The target is a DUF7320 domain-containing protein.

Target sequence: MLSDAKFSHDEFIAKVKIFAQEVANRVPGSKVTLRRESSFNYVDAYIITVNNGKSNQHTQLALTGTGQVEMTNILGHI

Starting antibody Fv, with heavy (H:) and light (L:) chains each numbered sequentially: VH: EVQLVESGGGLMRPGGSLKLSCAASGFTISDYSFSWVRQTPEKRLEWVAYIHNYDNRTYYADTEKGRFTISRDNAKNTLYLQLSSLKIEDTAMYYCVRDSRDTPYFEYWGQGTSVTVSS VL: DIKMTQSPSSMYASLGERVTFTCKASQDIIYKLSWFQQRPGKSPKTLIYRASNLADGVPSRFSGSGSGQDYSLTISSLEYEDMGVYFCLQDNTLPLTFGGGTKLELK

Every statement about binding here rests on calculations from predicted structures, so neither structures nor outcomes are measured.

What happens with L:Asp91→His + L:Leu94→Ile, both in CDR-L3? The modelled interaction gets weaker. In the starting design, both residues lie against target Phe40, and L:Asp91 also hydrogen bonds to target Asn41. A bulkier ring at one position or earlier branching at the other may fit this target loop poorly, but the variant cannot be placed reliably, so its contacts are unknown. The starting design stays.

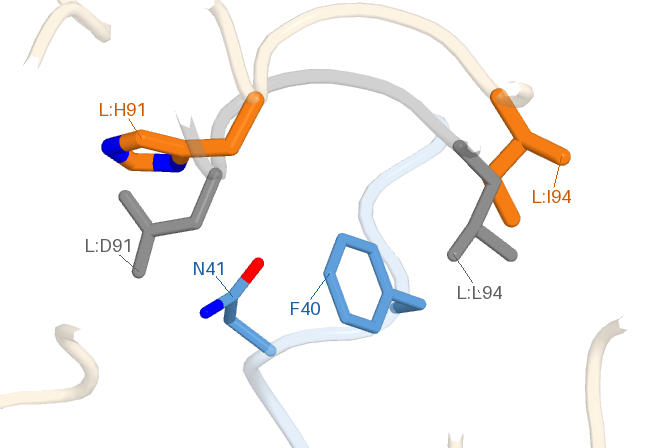
L:Asp91→His + L:Leu94→Ile beside target Phe40 and Asn41, with old side chains in gray, new ones in orange and target residues in blue. In every panel, a dashed line is a polar contact in that particular model; only those that persist from model to model count as bonds in the text.

How does L:Tyr31→Gly in CDR-L1 fare? The prediction hardly moves, and the change is not kept. The tyrosine rests on target Ile74 and Leu75, whereas glycine has no side chain and makes no lasting contact. H:Tyr54 also loses its contact with target Gly65. These interactions seem to contribute little in the starting design.

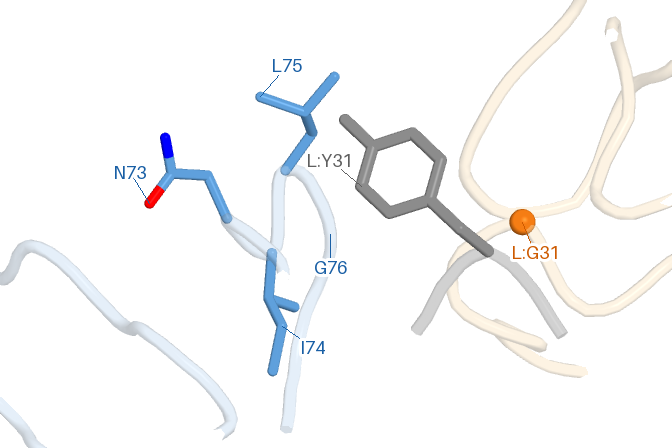
L:Tyr31→Gly next to the target stretch from Asn73 to Gly76.

What about H:Pro104→Leu + L:Leu94→Phe, in CDR-H3 and CDR-L3? This pair is predicted to destabilize the complex and is dropped. H:Pro104 fits against target Asn41 and Tyr42, and L:Leu94 against neighboring Phe40. Both replacements are larger, and losing proline also frees the backbone, so crowding or a looser loop could be responsible. Without a dependable model of the variant, neither idea can be checked.

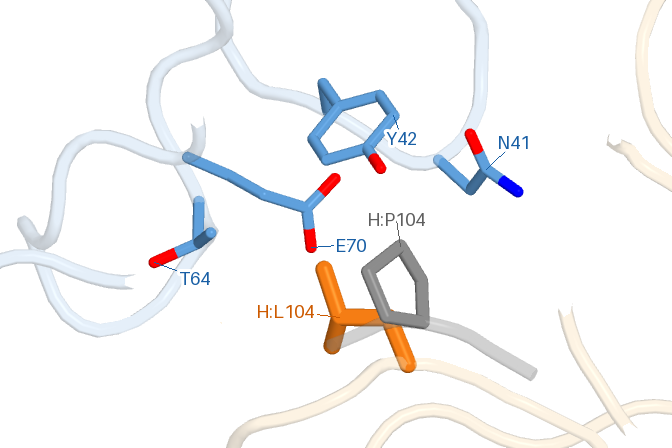
H:Pro104→Leu, overlaid on the earlier design's pose, near target Asn41, Tyr42, Thr64 and Glu70.

Does L:Ile30→Arg + L:Tyr31→Trp + L:Leu94→Phe help or hurt? The calculation disfavors it, leaving the starting design in place. The original CDR-L1 residues cover the hydrophobic target residues Ile74 and Leu75, while L:Leu94 meets target Phe40. All the replacements add bulk, and arginine brings a charge to a nonpolar contact. The variant's position on the target is uncertain, and no single change can be blamed.

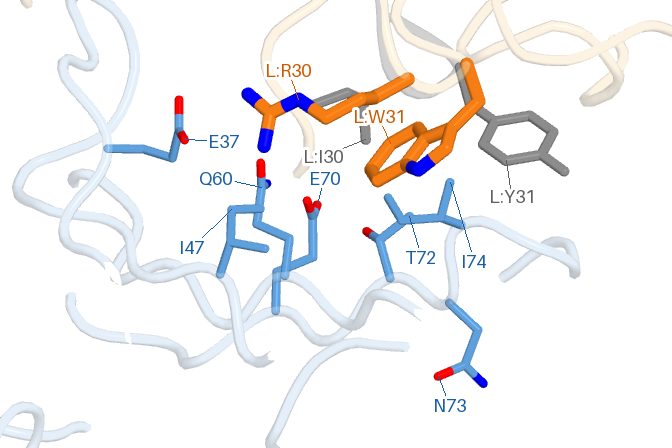
L:Ile30→Arg + L:Tyr31→Trp, overlaid on the earlier design's pose, with target residues including Gln60, Thr72 and Ile74.

What does H:His52→Phe do in CDR-H2? The modelled interaction gets much stronger, making this the best design so far. Histidine touches target Asn41 and hydrogen bonds to its backbone. Phenylalanine cannot form that bond, but spreads across target Asn41, Tyr42, Val43 and Gly65, which suggests that this surface suits a broad nonpolar ring.

The surroundings adjust too. H:Arg57 gains a hydrogen bond to the backbone of target Ser39, and H:Asp102 meets target Gln68. Hydrogen bonds from H:Thr103 to target Glu70 and from L:Asp91 to target Asn41 disappear, as does the contact of L:Tyr31 with target Ile74.

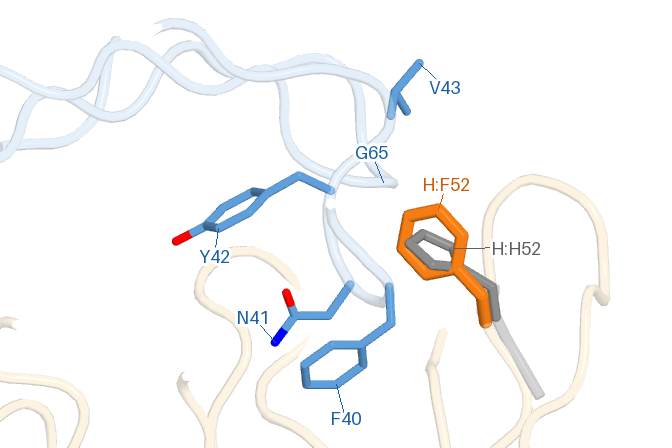
H:His52→Phe among target Phe40, Asn41, Tyr42, Val43 and Gly65.

With H:Phe52 in place, what comes of H:Tyr54→Leu + H:Thr103→Glu + L:Arg50→Lys? The variant is strongly disfavored by the calculation and is set aside. Beforehand, H:Tyr54 lies on target Val43 and Gly65, H:Thr103 grazes target Leu2 and Glu70, and L:Arg50 in CDR-L2 hydrogen bonds to target Tyr42 and forms a salt bridge with Glu70. The new glutamate might repel Glu70, and lysine might not reproduce arginine's bonding geometry, but there is no trustworthy pose to show either.

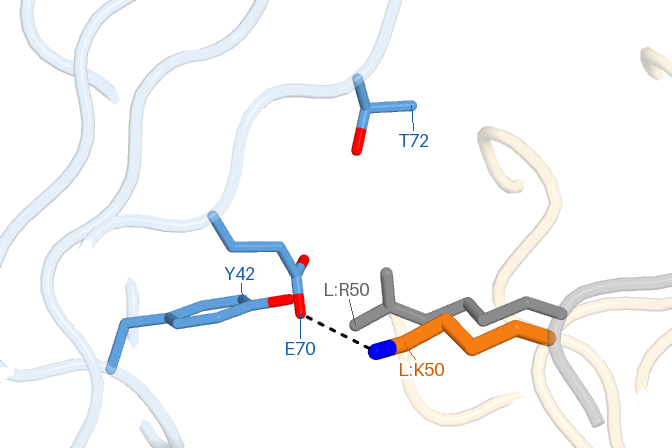
L:Arg50→Lys with target Tyr42, Glu70 and Thr72.

How does the complex respond to H:Tyr59→Val + L:Asp91→Ile? It is predicted to be far less stable, so neither change is kept. H:Tyr59 in CDR-H2 leans on target Phe40, and L:Asp91 now only brushes target Phe40 and Asn41. Valine may be too short to reach the ring, and isoleucine may sit badly beside the polar asparagine. Both remain guesses, since the variant finds no clear placement.

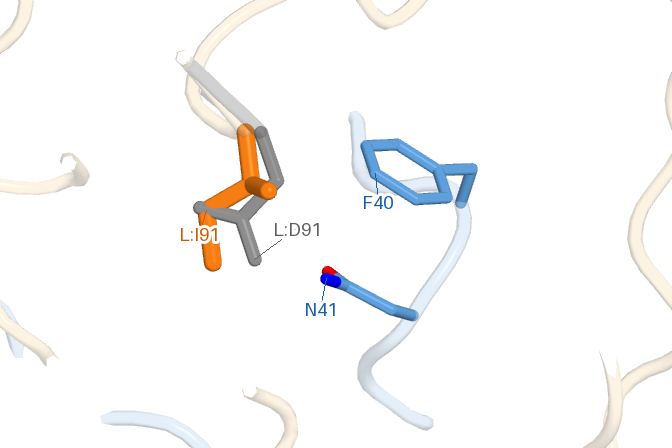
L:Asp91→Ile, overlaid on the earlier design's pose, beside target Phe40 and Asn41.

What is the effect of L:Asn92→Tyr in CDR-L3? The modelled interaction stays about the same, and the variant is not adopted. Asparagine only skims target Phe40, while the longer tyrosine hydrogen bonds to target Glu37. L:Lys32 gains a bond to target Tyr42, but H:Arg57 loses its bond to the target Ser39 backbone, so gains and losses may cancel.

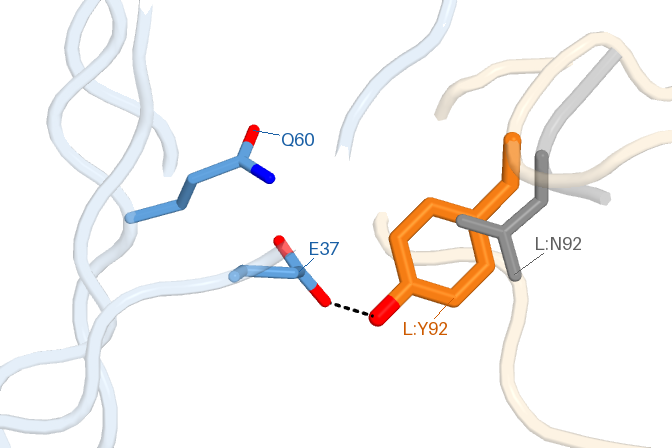
L:Asn92→Tyr with target Glu37 and Gln60.

And if that change comes in the combination H:Asp102→Asn + L:Asn92→Tyr + L:Leu96→Pro? This is predicted to stabilize the complex, and all three changes carry forward. In CDR-H3, the neutral H:Asn102 keeps aspartate's hydrogen bond to target Thr66 and its contact with Gln68, though not with Leu2. L:Tyr92 both bonds to and rests against target Glu37, and L:Pro96 touches target Phe40 as leucine did.

CDR-L1 also engages more: L:Asp28 meets target Ile78, L:Ile30 meets target Gln60, and L:Lys32 bonds to target Tyr42. Meanwhile H:Asn53 leaves target Gly65. Since L:Tyr92 alone made little difference, the gain probably needs at least one of its companions.

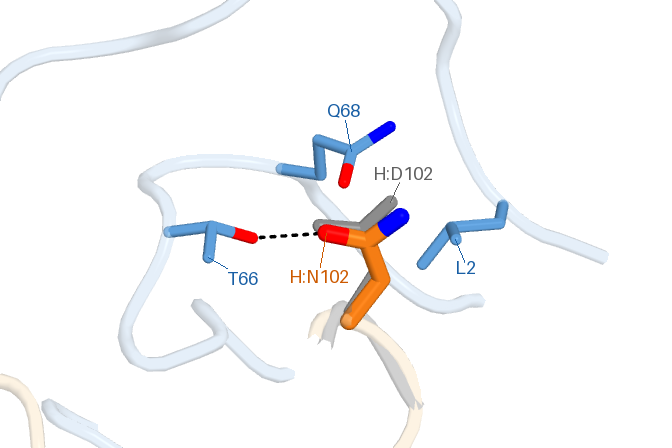
H:Asp102→Asn near target Leu2, Thr66 and Gln68.

Where does H:Tyr50→Trp in CDR-H2 lead? To a weaker modelled interaction, so tyrosine stays. Tryptophan preserves the contacts with target Phe40 and Asn41 and adds a hydrogen bond to the Phe40 backbone, while L:Asp91 also settles against Phe40. However, H:Arg57 loses its bonds to the backbone of target Ser39 and Tyr42, and H:Asn102 parts from target Gln68. The larger ring may improve its own contacts at the expense of others.

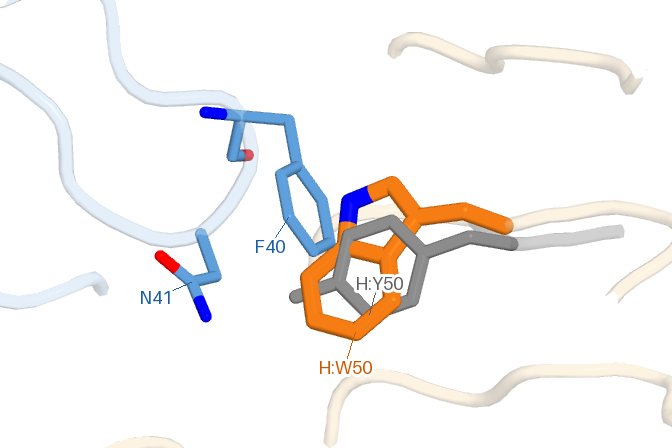
H:Tyr50→Trp beside target Phe40 and Asn41.

What does the calculation make of H:Arg57→Lys + L:Leu94→Tyr? It shows no real preference, and the best design so far stands. Arginine in CDR-H2 bonds to the backbone of target Ser39 and Tyr42, whereas lysine holds no consistent contact. L:Tyr94 takes over leucine's contact with target Phe40, and H:Asn53 returns to target Gly65. Either the arginine's bonds matter little or the other adjustments compensate.

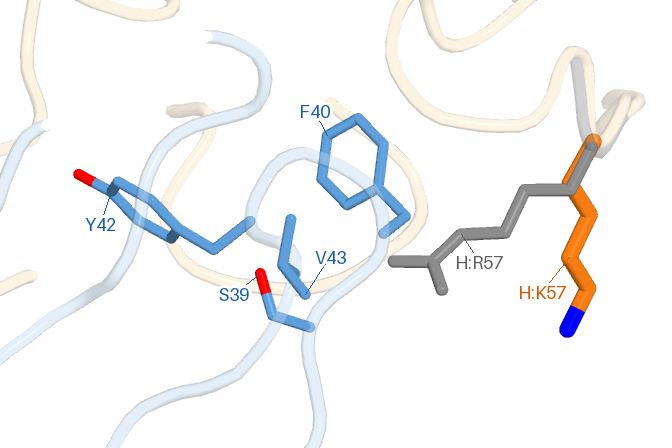
H:Arg57→Lys with target Ser39, Phe40, Tyr42 and Val43.

How does H:Asn102→Asp + L:Lys32→His + L:Pro96→Leu compare? The variant, which restores two starting residues, is disfavored by the calculation and discarded. H:Asp102 still meets target Thr66 and Gln68, and L:Leu96 still meets target Phe40. In CDR-L1, histidine retains lysine's hydrogen bond to target Tyr42 but not the one to Gln60. L:Ile30 also leaves Gln60, and the bonds from H:Arg57 to target Ser39 and from the L:Asp91 backbone to target Asn41 vanish. Losing lysine is a plausible cause, though the reversions may contribute.

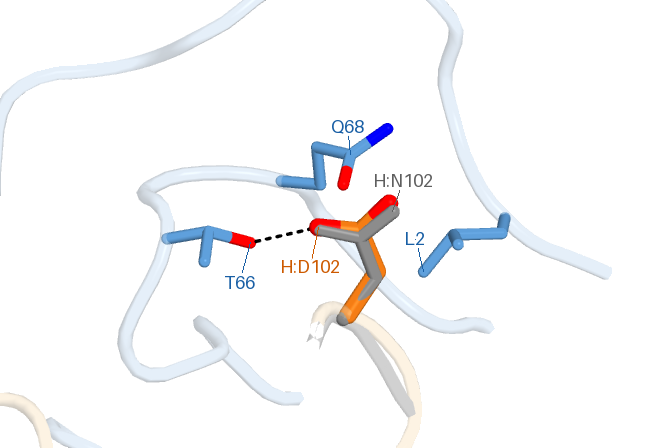
H:Asn102→Asp near target Leu2, Thr66 and Gln68.

What follows from L:Tyr31→Lys + L:Lys32→Arg, side by side in CDR-L1? The modelled interaction weakens, and the pair is rejected. L:Tyr31 now rests on target Thr72, while its replacement only grazes target Asn73 and Ile74. L:Arg32 lies against target Tyr42 without lysine's hydrogen bonds to Tyr42 and Gln60, so keeping the charge does not keep the bonds. L:Asp28 also loses target Ile78, and the L:Asp91 backbone loses its bond to target Asn41.

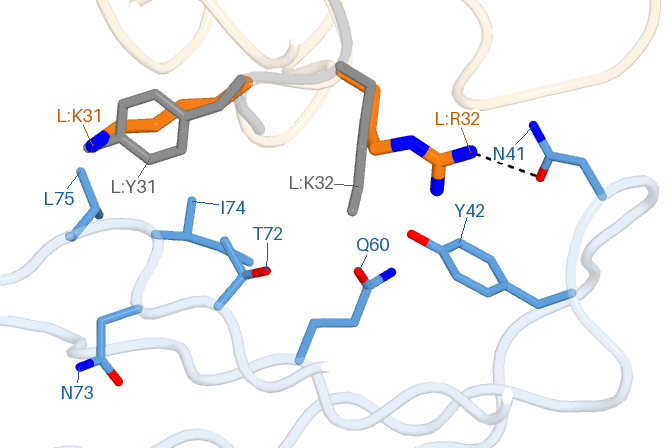
L:Tyr31→Lys + L:Lys32→Arg with target residues including Tyr42, Gln60, Thr72, Asn73 and Ile74.

What about L:Lys32→Asn on its own? It is predicted to destabilize the complex greatly, so lysine remains. The hydrogen bonds to target Tyr42 and Gln60 go, and the shorter, neutral asparagine finds no stable partner. Contacts of H:Arg57, L:Ile30 and L:Asp91 with target Ser39, Gln60 and Asn41, respectively, also disappear, although H:Thr103 regains its bond to target Glu70. This isolated change suggests that lysine's reach and charged tip both matter here.

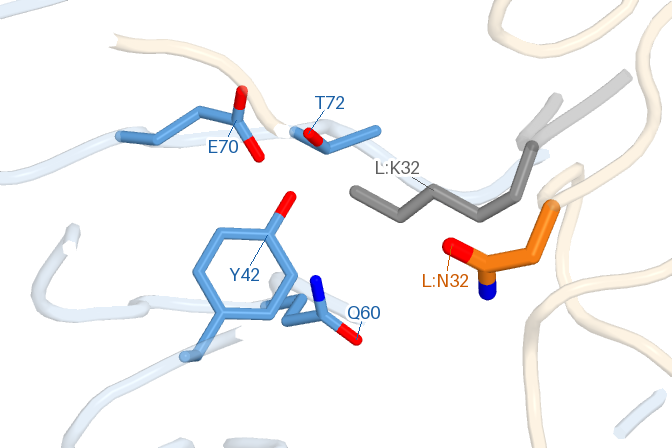
L:Lys32→Asn among target Tyr42, Gln60, Glu70 and Thr72.

Which way does H:Phe52→Leu + L:Thr93→Ile move the prediction? Toward a weaker interaction, and it is not retained. Leucine still touches target Asn41 and Val43 but misses Tyr42 and Gly65, which the ring covers. In CDR-L3, isoleucine stays at the fringe of target Phe40, like threonine. H:Asn53 and H:Tyr54 pick up contacts with target Gly65, Phe7 and Gly67, while H:Arg57 loses its backbone bonds and H:Asn102 leaves target Gln68. Reduced coverage at H:52 is the likelier explanation, though it is not tested alone.

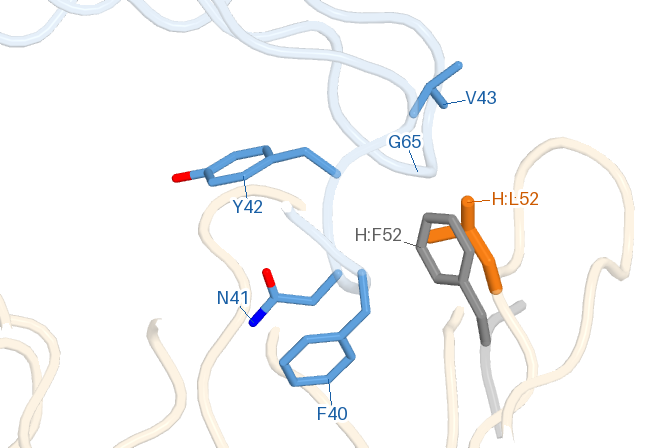
H:Phe52→Leu among target Phe40, Asn41, Tyr42, Val43 and Gly65.

What happens with L:Tyr31→Phe + L:Thr93→Lys? The calculation favors this variant, which becomes the best design so far. Without its hydroxyl, the ring at L:31 trades target Thr72 for the hydrophobic Leu75. Where threonine hardly reaches target Phe40, L:Lys93 forms a salt bridge with target Glu37 and a hydrogen bond to the Ser38 backbone. H:Arg57 gives up its bond to target Ser39. Both new residues appear to suit their partners, so the credit cannot be assigned to just one.

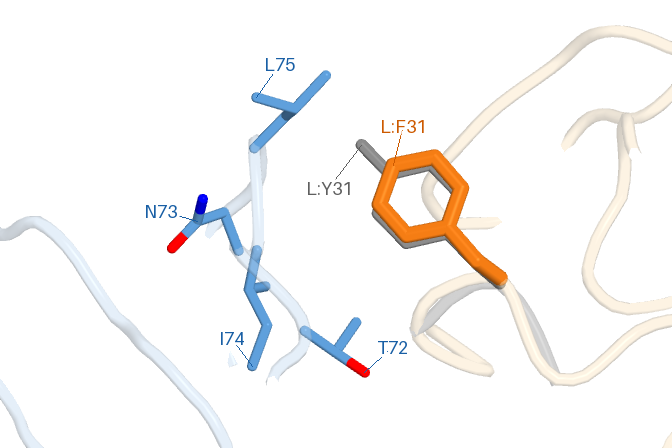
L:Tyr31→Phe next to target Thr72, Asn73, Ile74 and Leu75.

How does H:Thr103→Ile + L:Leu94→Ala fare? Predicted stability is essentially unchanged, and the pair is not taken up. Threonine lightly touches target Leu2 and Glu70, whereas isoleucine makes a nonpolar contact with Leu2. Alanine, though much smaller than leucine, still meets target Phe40. A large side chain may be unnecessary at L:94, unless the isoleucine masks a loss.

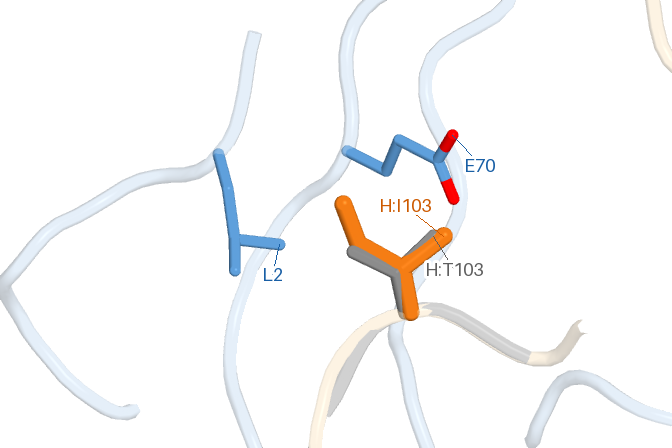
H:Thr103→Ile with target Leu2 and Glu70.

The best design overall carries H:His52→Phe + H:Asp102→Asn + L:Tyr31→Phe + L:Asn92→Tyr + L:Thr93→Lys + L:Leu96→Pro. Its interface is modelled with confidence, and its predicted interaction is much stronger than that of the starting design.

Final sequence: VH: EVQLVESGGGLMRPGGSLKLSCAASGFTISDYSFSWVRQTPEKRLEWVAYIFNYDNRTYYADTEKGRFTISRDNAKNTLYLQLSSLKIEDTAMYYCVRDSRNTPYFEYWGQGTSVTVSS VL: DIKMTQSPSSMYASLGERVTFTCKASQDIIFKLSWFQQRPGKSPKTLIYRASNLADGVPSRFSGSGSGQDYSLTISSLEYEDMGVYFCLQDYKLPPTFGGGTKLELK

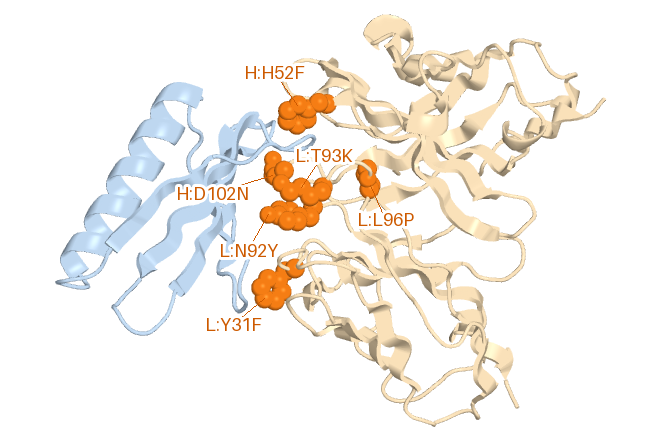
The whole final complex, with the target in pale blue, the binder in pale orange and side chains that differ from the start as orange spheres.

The predictions favor a binder that surrounds the target stretch from Phe40 to Val43 with aromatic and compact nonpolar side chains. The clearest preference is for phenylalanine at H:52, spanning target Asn41, Tyr42, Val43 and Gly65, with H:Tyr54 and H:Pro104 sharing that surface. H:Tyr50, H:Tyr59, L:Leu94 and L:Pro96 enclose target Phe40.

They also favor long, positive side chains facing target Tyr42 and Glu70. L:Arg50 is one, and the best supported is L:Lys32, which in the final model bonds to target Tyr42, Gln60 and Thr72 and pairs with Glu70. Favored only in combinations are L:Tyr92 and L:Lys93 at target Glu37, L:Phe31 at target Leu75, L:Pro96 at target Phe40, and the neutral amide of H:Asn102 at target Thr66 and Gln68.

The calculations argue against replacing L:Lys32 or enlarging H:Tyr50 to tryptophan. Less directly, they discourage leucine at H:52 and substitutions at H:Tyr54, H:Tyr59, H:Pro104, L:Arg50 or L:Asp91, all tried only alongside other changes. H:57, L:31 and L:94 appear more tolerant, though both variants with phenylalanine at L:94 are disfavored. An added hydrogen bond does not by itself predict a gain, so judge each change by what it does across the whole modelled interface.